# Substitutions in a nanobody against a Lipomyces VOC domain protein

The site on this VOC domain-containing protein from Lipomyces poses a mixed chemical problem. Aromatic side chains lie among acids and a lysine on a surface built mostly from strands, so a binder has to cover the rings while accommodating the charges and exposed backbone beside them. All structures and binding effects described here are computed, not measured.

Target sequence: MAESKALIDHFAIYIKDIKKAREFYEPLLTLLGAEVKHDFEEQGYVGYERPGYANQFGFAYDPSKPVGMSHIAFKADNRELVQEFYELAVKNGGQDNGKPGIREQYAPDYYAAFIFDPDGNNVEIATRSQV

Starting nanobody: QVQLVESGGGSVQAGGSLRLSCAASGRGVSSFDYAWFRQAPGKERENVAVIIRILDVTYYAESVKGRFTISRDNAKNTVYLQMNSLKPEDTAVYYCAAGDISFTRKKVNTDGAYWGQGTQVTVSS

This is the structural model for those sequences.
Amino acid sequence: MAESKALIDHFAIYIKDIKKAREFYEPLLTLLGAEVKHDFEEQGYVGYERPGYANQFGFAYDPSKPVGMSHIAFKADNRELVQEFYELAVKNGGQDNGKPGIREQYAPDYYAAFIFDPDGNNVEIATRSQV
Amino acid sequence: QVQLVESGGGSVQAGGSLRLSCAASGRGVSSFDYAWFRQAPGKERENVAVIIRILDVTYYAESVKGRFTISRDNAKNTVYLQMNSLKPEDTAVYYCAAGDISFTRKKVNTDGAYWGQGTQVTVSS
Repeated sequence: MAESKALIDHFAIYIKDIKKAREFYEPLLTLLGAEVKHDFEEQGYVGYERPGYANQFGFAYDPSKPVGMSHIAFKADNRELVQEFYELAVKNGGQDNGKPGIREQYAPDYYAAFIFDPDGNNVEIATRSQV
Repeated sequence: QVQLVESGGGSVQAGGSLRLSCAASGRGVSSFDYAWFRQAPGKERENVAVIIRILDVTYYAESVKGRFTISRDNAKNTVYLQMNSLKPEDTAVYYCAAGDISFTRKKVNTDGAYWGQGTQVTVSS
């Protein structure tokens, strides 16, 4: 029986300031159980993976690229993690874009928060867990 | 069964150039990260360059920056190391490593990576 696999092998967003991006994202990704996999900060890229998973999220500096146009949603196992992620994101320089709460327009049990990162990317954290 | 085959080694005079190739075959090789290492007589194996699958981000050891270039051709599942301005200190056996490669704290981690058997590069004065 073939195991279901994640659709996205890796994803990178473009940012203007890699140190600021790291200050915002690294605590959040650590909260989600990820660790740095590729620390190429001096080369303009930092990538994170959860141990045992080969799916990478990262951010890249390229001054020829526009920034702030991306939307990504991270998964949370429960509503408390959505709340903790949101609070940490705002503390670490994110801008509120939707406080933790139920989003009935998507689904009755869709619980999510939204934050703009330092470059204006729309970062979401969501769970379909009712606890 | 993954196999890595290095080629392109040889003898050159100082100031010369060589291009090493690492041809990968087997399952999953199109999604590999790659690194070149080298080992000179009496020295420990050291990383020379890295290229990861994500955005083709590259890293070079300080001793080779500006002289060596790592690149890859996904159609051929082959990684190259173009070595210019060679010095006698570049004399070593060069190894290709590939697979799931991490880089943290300025250290390349190749746990679980595949390795080729190496190709000799000799640079004479």

Numbering is sequential along each chain, without an antibody scheme. In the starting model, Ile52, Ile54, Val57 and Tyr59 of the binder's CDR2 cover a patch around target Phe40 and Tyr45. CDR3 hydrogen-bonds along the target strand from Lys37 to Asp39. Binder Arg53, Asp100 and Lys106 form salt bridges with target Asp9, Lys37 and Glu42, respectively.

## Y59N/S102W

The Y59N/S102W mutant outperforms the starting nanobody in silico. In CDR2, Asn59 keeps the tyrosine's contact with target Phe40 and adds a hydrogen bond to Gln43. In CDR3, Ser102 meets only target Lys37, whereas the larger tryptophan also reaches Val36. Binder Val50 settles against Phe40 too. Either substitution could account for the gain, and both carry forward in the new running best.

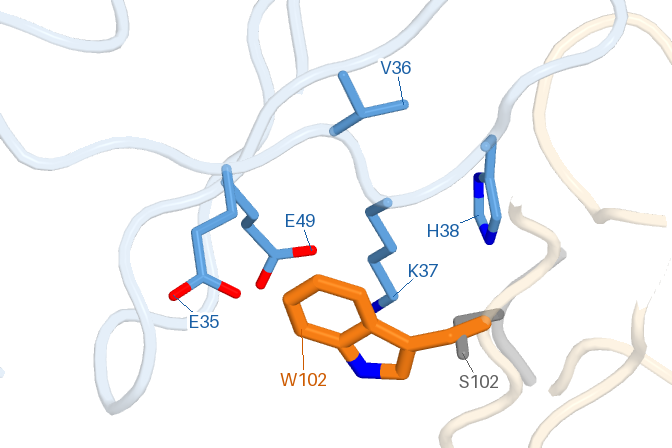
S102W beside target Val36, Lys37 and His38, with the old side chain in gray, the new one in orange and target residues in blue. Here and below, any dashes link polar atoms that lie close in one sampled model; a bond that most other predictions lack is treated as absent in the text.

## F32Y/W102S

F32Y/W102S is predicted to be harmless but no improvement, so the running best stands. Neither ring at CDR1 position 32 engages the target steadily, and restoring Ser102 gives up target Val36. Unless Tyr32 somehow compensates, the tryptophan contributes little, which points to Asn59 as the likelier source of the earlier gain.

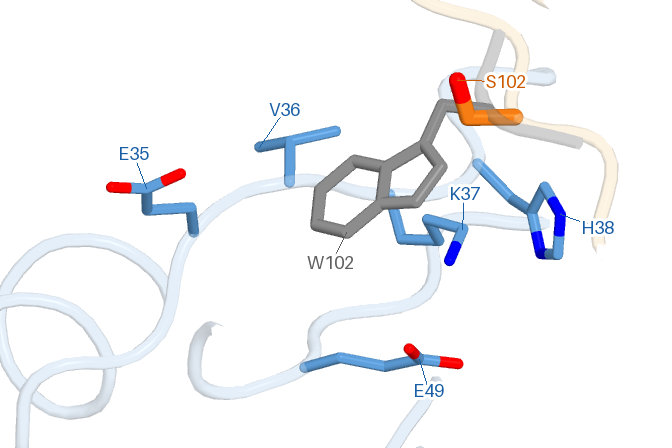
W102S near target Val36, Lys37 and Glu49.

## N59R/F103R

N59R/F103R is expected to reduce affinity sharply and is dropped. Arg59 touches target Phe40 and Gln43 but lacks the asparagine's hydrogen bond. In CDR3, Arg103 keeps the backbone bonds to target Lys37 and Asp39 and the contact with Phe40, but trades packing against Asp39 for another hydrogen bond.

Elsewhere, binder Thr104 and Lys106 lose their partners, while binder Arg105 pairs with target Glu41 but approaches the like-charged Arg22. This suggests a disturbed loop, though neither substitution can be blamed alone.

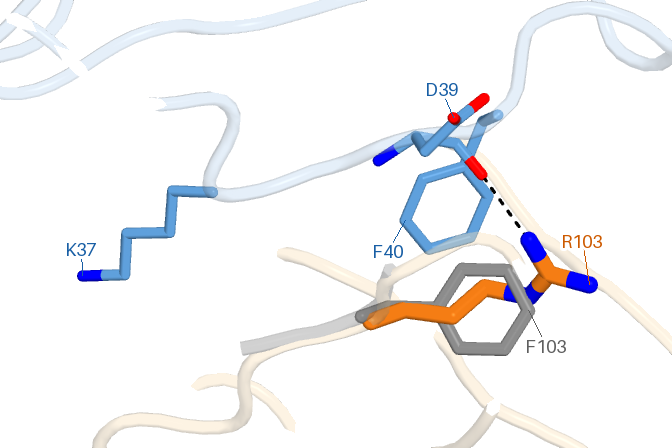
F103R with target Lys37, Asp39 and Phe40.

## V50W/W102D

V50W/W102D comes out far behind the running best in the prediction. Val50 in CDR2 normally touches target Phe40, and Trp102 lies over Val36 and Lys37, but the mutant cannot be placed reliably on the target. Tryptophan may be too bulky at 50, or aspartate may be repelled by nearby target Glu35 and Glu49. Both ideas remain conjecture.

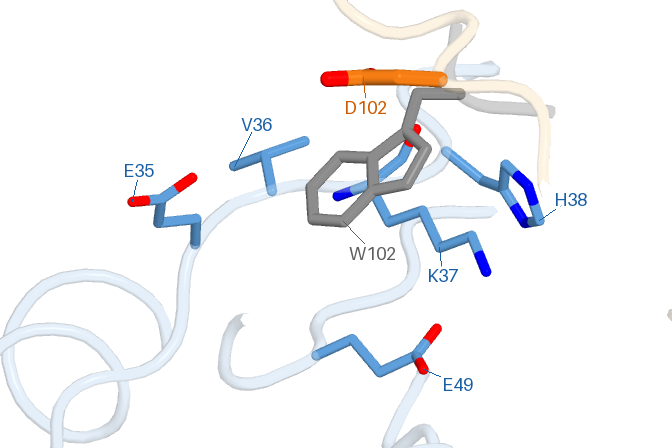
W102D, laid onto the earlier design's pose, near target Glu35, Lys37 and Glu49.

## F103L/T104K

With F103L/T104K, the nanobody underperforms badly in silico, and neither substitution is kept. Leu103 preserves the backbone bonds and the contact with target Phe40 but no longer rests against Asp39. Lys104 exchanges threonine's contacts with target Val36 and Lys37 for a salt bridge to Glu35. Binder Val50 also loses Phe40, and Trp102 loses Val36. One ion pair probably cannot repay so much lost packing.

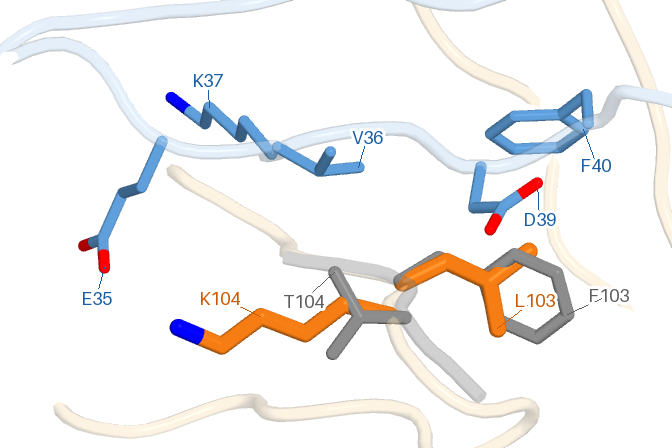
F103L/T104K alongside target Glu35, Val36, Lys37, Asp39 and Phe40.

## I54L/W102L

I54L/W102L is predicted to be very harmful, leaving the running best unchanged. Ile54 fits against target His10, Tyr45 and Gln56, and in this mutant leucine misses Gln56. Leu102 holds target Lys37 but loses Val36. Serine loses Val36 without evident cost, so suspicion falls on the altered branching at 54 or on the combination, although these small contact changes hardly explain so large a penalty.

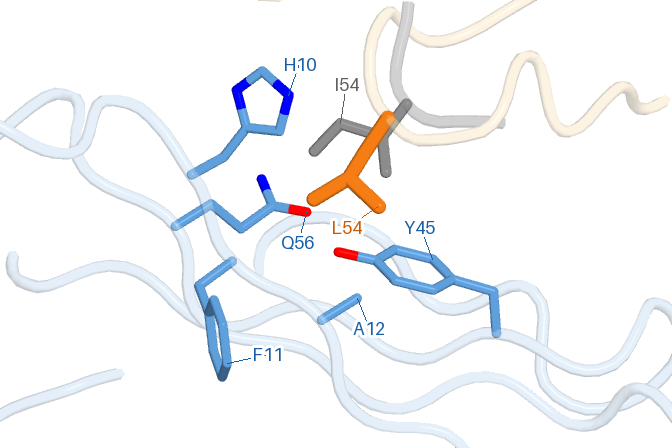
I54L among target His10, Tyr45 and Gln56.

## V57A

V57A comes out behind in the prediction, so valine stays. Alanine still touches target Phe40 and Tyr45, but presumably fills the space beside them less well. The effects spread: binder Asn59 loses its hydrogen bond to Gln43, Phe103 its packing against Asp39, and Thr104 its contact with Val36. New contacts, including a salt bridge from binder Lys65 to target Glu42, do not make up the difference.

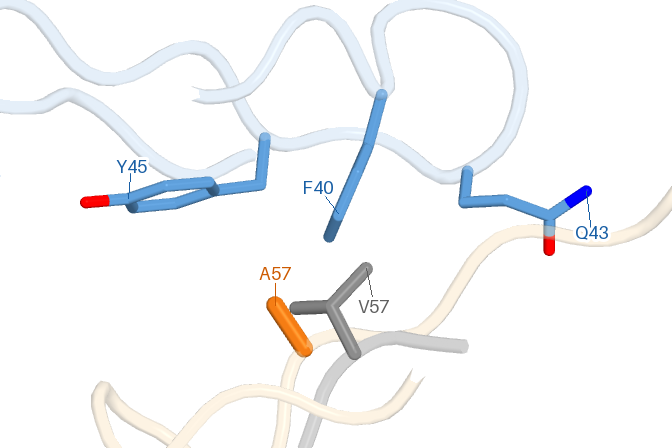
V57A beside target Phe40, Gln43 and Tyr45.

## F103M

On its own, F103M is expected to reduce affinity and is not adopted. Methionine retains the backbone bonds to target Lys37 and Asp39 and still meets Phe40, but the packing against Asp39 disappears, as it does with arginine and leucine. The side chain therefore matters here, probably because a flat, rigid ring covers Asp39 and Phe40 together better than these alternatives can.

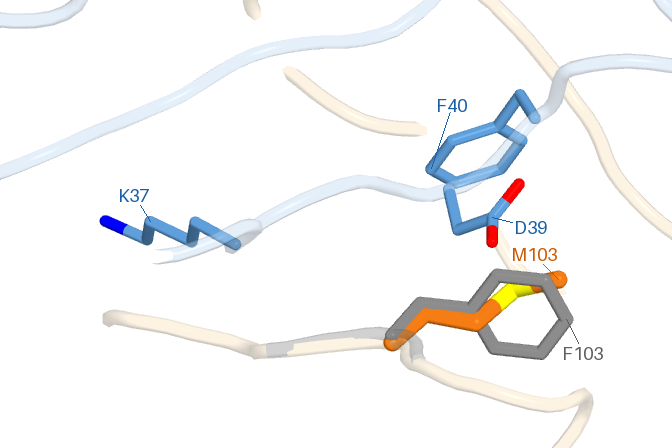
F103M next to target Lys37, Asp39 and Phe40.

## I52T

I52T underperforms the running best in silico. Ile52 spans target His38, Phe40 and Tyr45, while the shorter threonine misses Tyr45 and brings a hydroxyl among the rings. CDR3 contacts shift as well, with gains for Trp102 and losses for Phe103 and Thr104. The likely cost is poorer nonpolar filling of the aromatic cluster, even though binder Leu55 now leans on Tyr45.

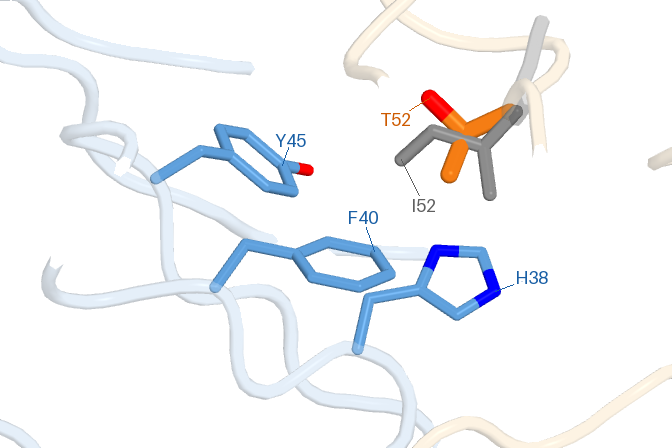
I52T facing target His38, Phe40 and Tyr45.

## T58P/F103L

A large loss of affinity is expected for T58P/F103L, and the pair is discarded. In CDR2, both threonine and proline at 58 only graze target Phe40 and Gln43. Leu103 again gives up packing against target Asp39, while binder Thr104 loses Lys37 and the salt bridge to Glu42 passes from binder Lys106 to Lys65. Proline's constrained backbone may compound the loss of the ring, but the two effects are not separated.

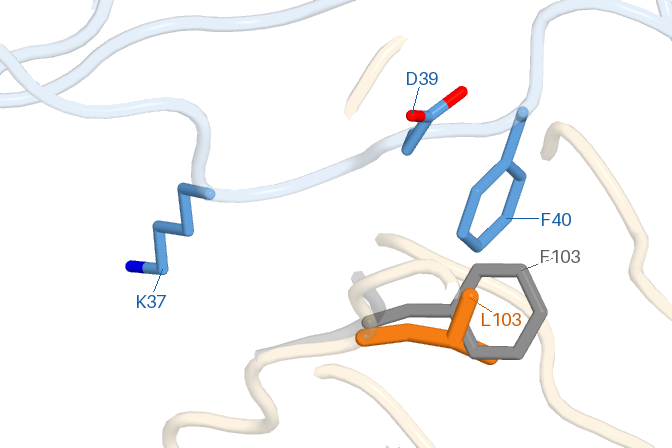
F103L with target Lys37, Asp39 and Phe40.

## T58W/T104Y

T58W/T104Y is predicted to be harmful, so both threonines remain. For all its size, Trp58 makes no more than glancing contact with target Phe40 and Gln43. Tyr104 keeps target Val36 but exchanges Lys37 for Asp39. Losing Lys37 may matter, or the added bulk at either position may be awkward.

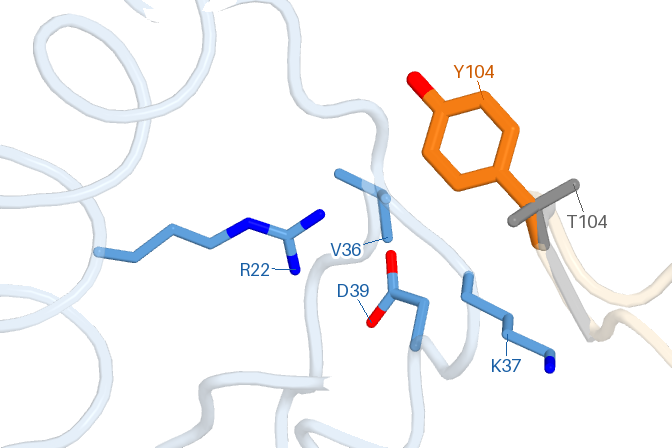
T104Y near target Arg22, Val36, Lys37 and Asp39.

## V57T/I101V

The prediction puts V57T/I101V behind the running best. Thr57 has nearly the shape of valine, yet keeps only target Phe40 and loses Tyr45. In CDR3, residue 101 bonds to target His38 through its backbone, and valine does the same. The contacts thus suggest that polarity at 57 is the problem, though a cost at 101 is not excluded.

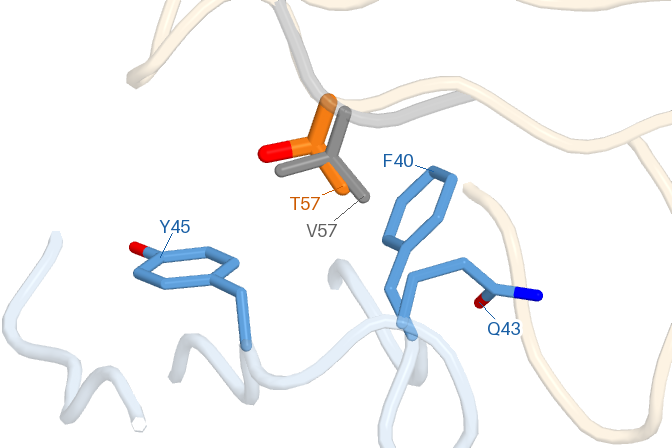
V57T with target Phe40, Gln43 and Tyr45.

## I54L/L55F

I54L/L55F comes out about level in the prediction and does not replace the running best. This time Leu54 retains isoleucine's partners, target His10, Tyr45 and Gln56. Next to it in CDR2, Leu55 only brushes target Tyr14, Tyr45 and Ala60, whereas Phe55 sits against them and reaches Ala12. Either that extra packing is worth little, or the substitution at 54 offsets it.

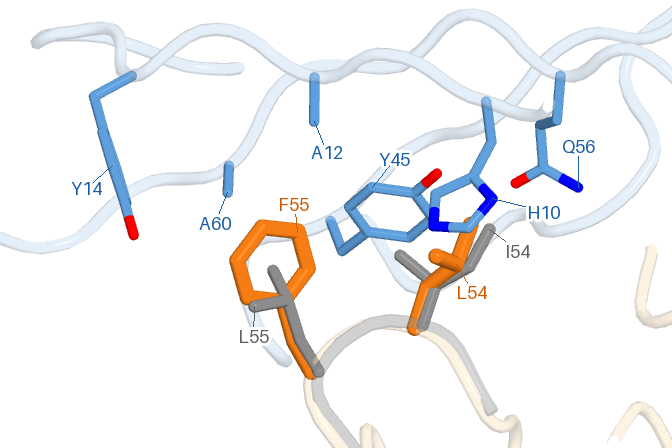
I54L/L55F among target His10, Ala12, Tyr14, Tyr45, Gln56 and Ala60.

## I52F

I52F underperforms severely in silico, and isoleucine is retained. No dependable bound arrangement emerges, so there are no new contacts to interpret. Since Ile52 nestles among target His38, Phe40 and Tyr45, a rigid phenyl ring plausibly overfills the space that threonine underfills.

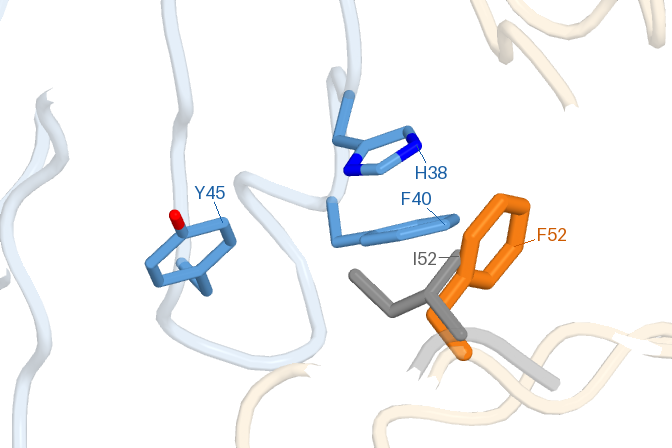
I52F with target His38, Phe40 and Tyr45.

## L55I/T58D

L55I/T58D is expected to reduce affinity and is set aside. Ile55 firms up leucine's light contact with target Tyr45 but does not reach Tyr14 or Ala60. Asp58 skims target Gln43 and no longer brushes Phe40. An added negative charge may be unwelcome near this acidic stretch of the target, but the contacts do not identify a cause.

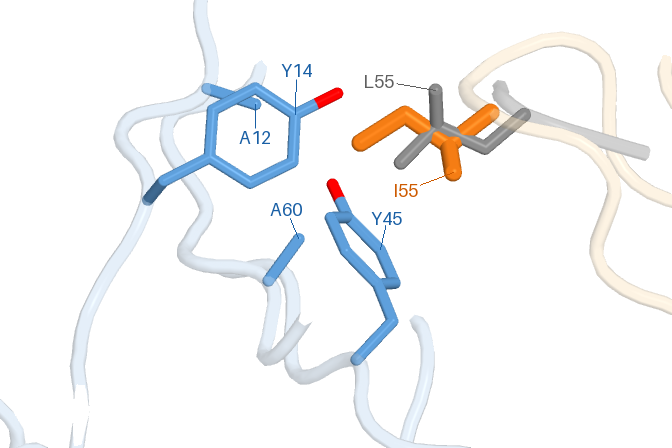
L55I near target Ala12, Tyr14, Tyr45 and Ala60.

## L55F

L55F alone is predicted to be helpful and joins the running best. Where leucine hardly engages, the phenyl ring lies against target Ala12, Tyr14, Tyr45 and Ala60, and the backbone of binder Thr58 gains a hydrogen bond to target Gln43. The small alanines probably leave room for a ring, with the tyrosines supplying aromatic partners. Because I54L/L55F only breaks even, Leu54 appears to cancel this benefit even when it keeps isoleucine's partners.

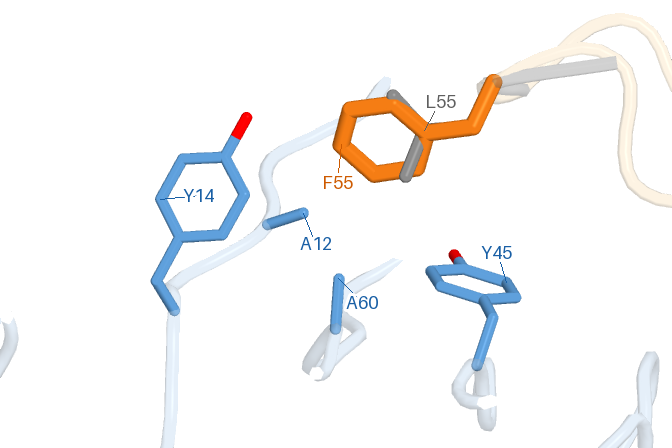
L55F among target Ala12, Tyr14, Tyr45 and Ala60.

## Y59N/S102W/L55F and what the target wants

The best design overall carries Y59N/S102W/L55F and comes out ahead of the starting nanobody in the prediction, with moderate confidence in its modelled interface.

Final nanobody: QVQLVESGGGSVQAGGSLRLSCAASGRGVSSFDYAWFRQAPGKERENVAVIIRIFDVTNYAESVKGRFTISRDNAKNTVYLQMNSLKPEDTAVYYCAAGDIWFTRKKVNTDGAYWGQGTQVTVSS

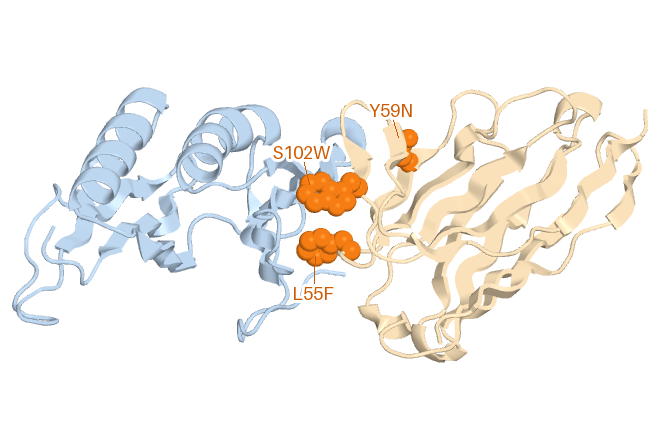
The whole final complex, with the target in pale blue, the binder in pale orange and the side chains changed by Y59N/S102W/L55F as orange spheres.

In CDR2, the predictions favor closely fitted nonpolar side chains around target Phe40 and Tyr45: isoleucine at 52 and 54, valine at 57, and phenylalanine at 55 to extend the cover toward Tyr14. At 59 they appear to favor an asparagine that bonds to target Gln43, although that substitution is never tested alone.

In CDR3, they favor backbone pairing with the target strand from Lys37 to Asp39, supported by phenylalanine at 103 and probably a compact threonine at 104. Tryptophan at 102 seems optional. The salt bridges from binder Arg53, Asp100 and Lys106 are present in the final model, but their worth is untested.

The predictions argue against shrinking or adding polarity at 52 and 57, placing a ring at 52, changing the branching at 54, and removing the ring at 103. Where a mutant gains a salt bridge but loses packing, it is consistently expected to bind less well.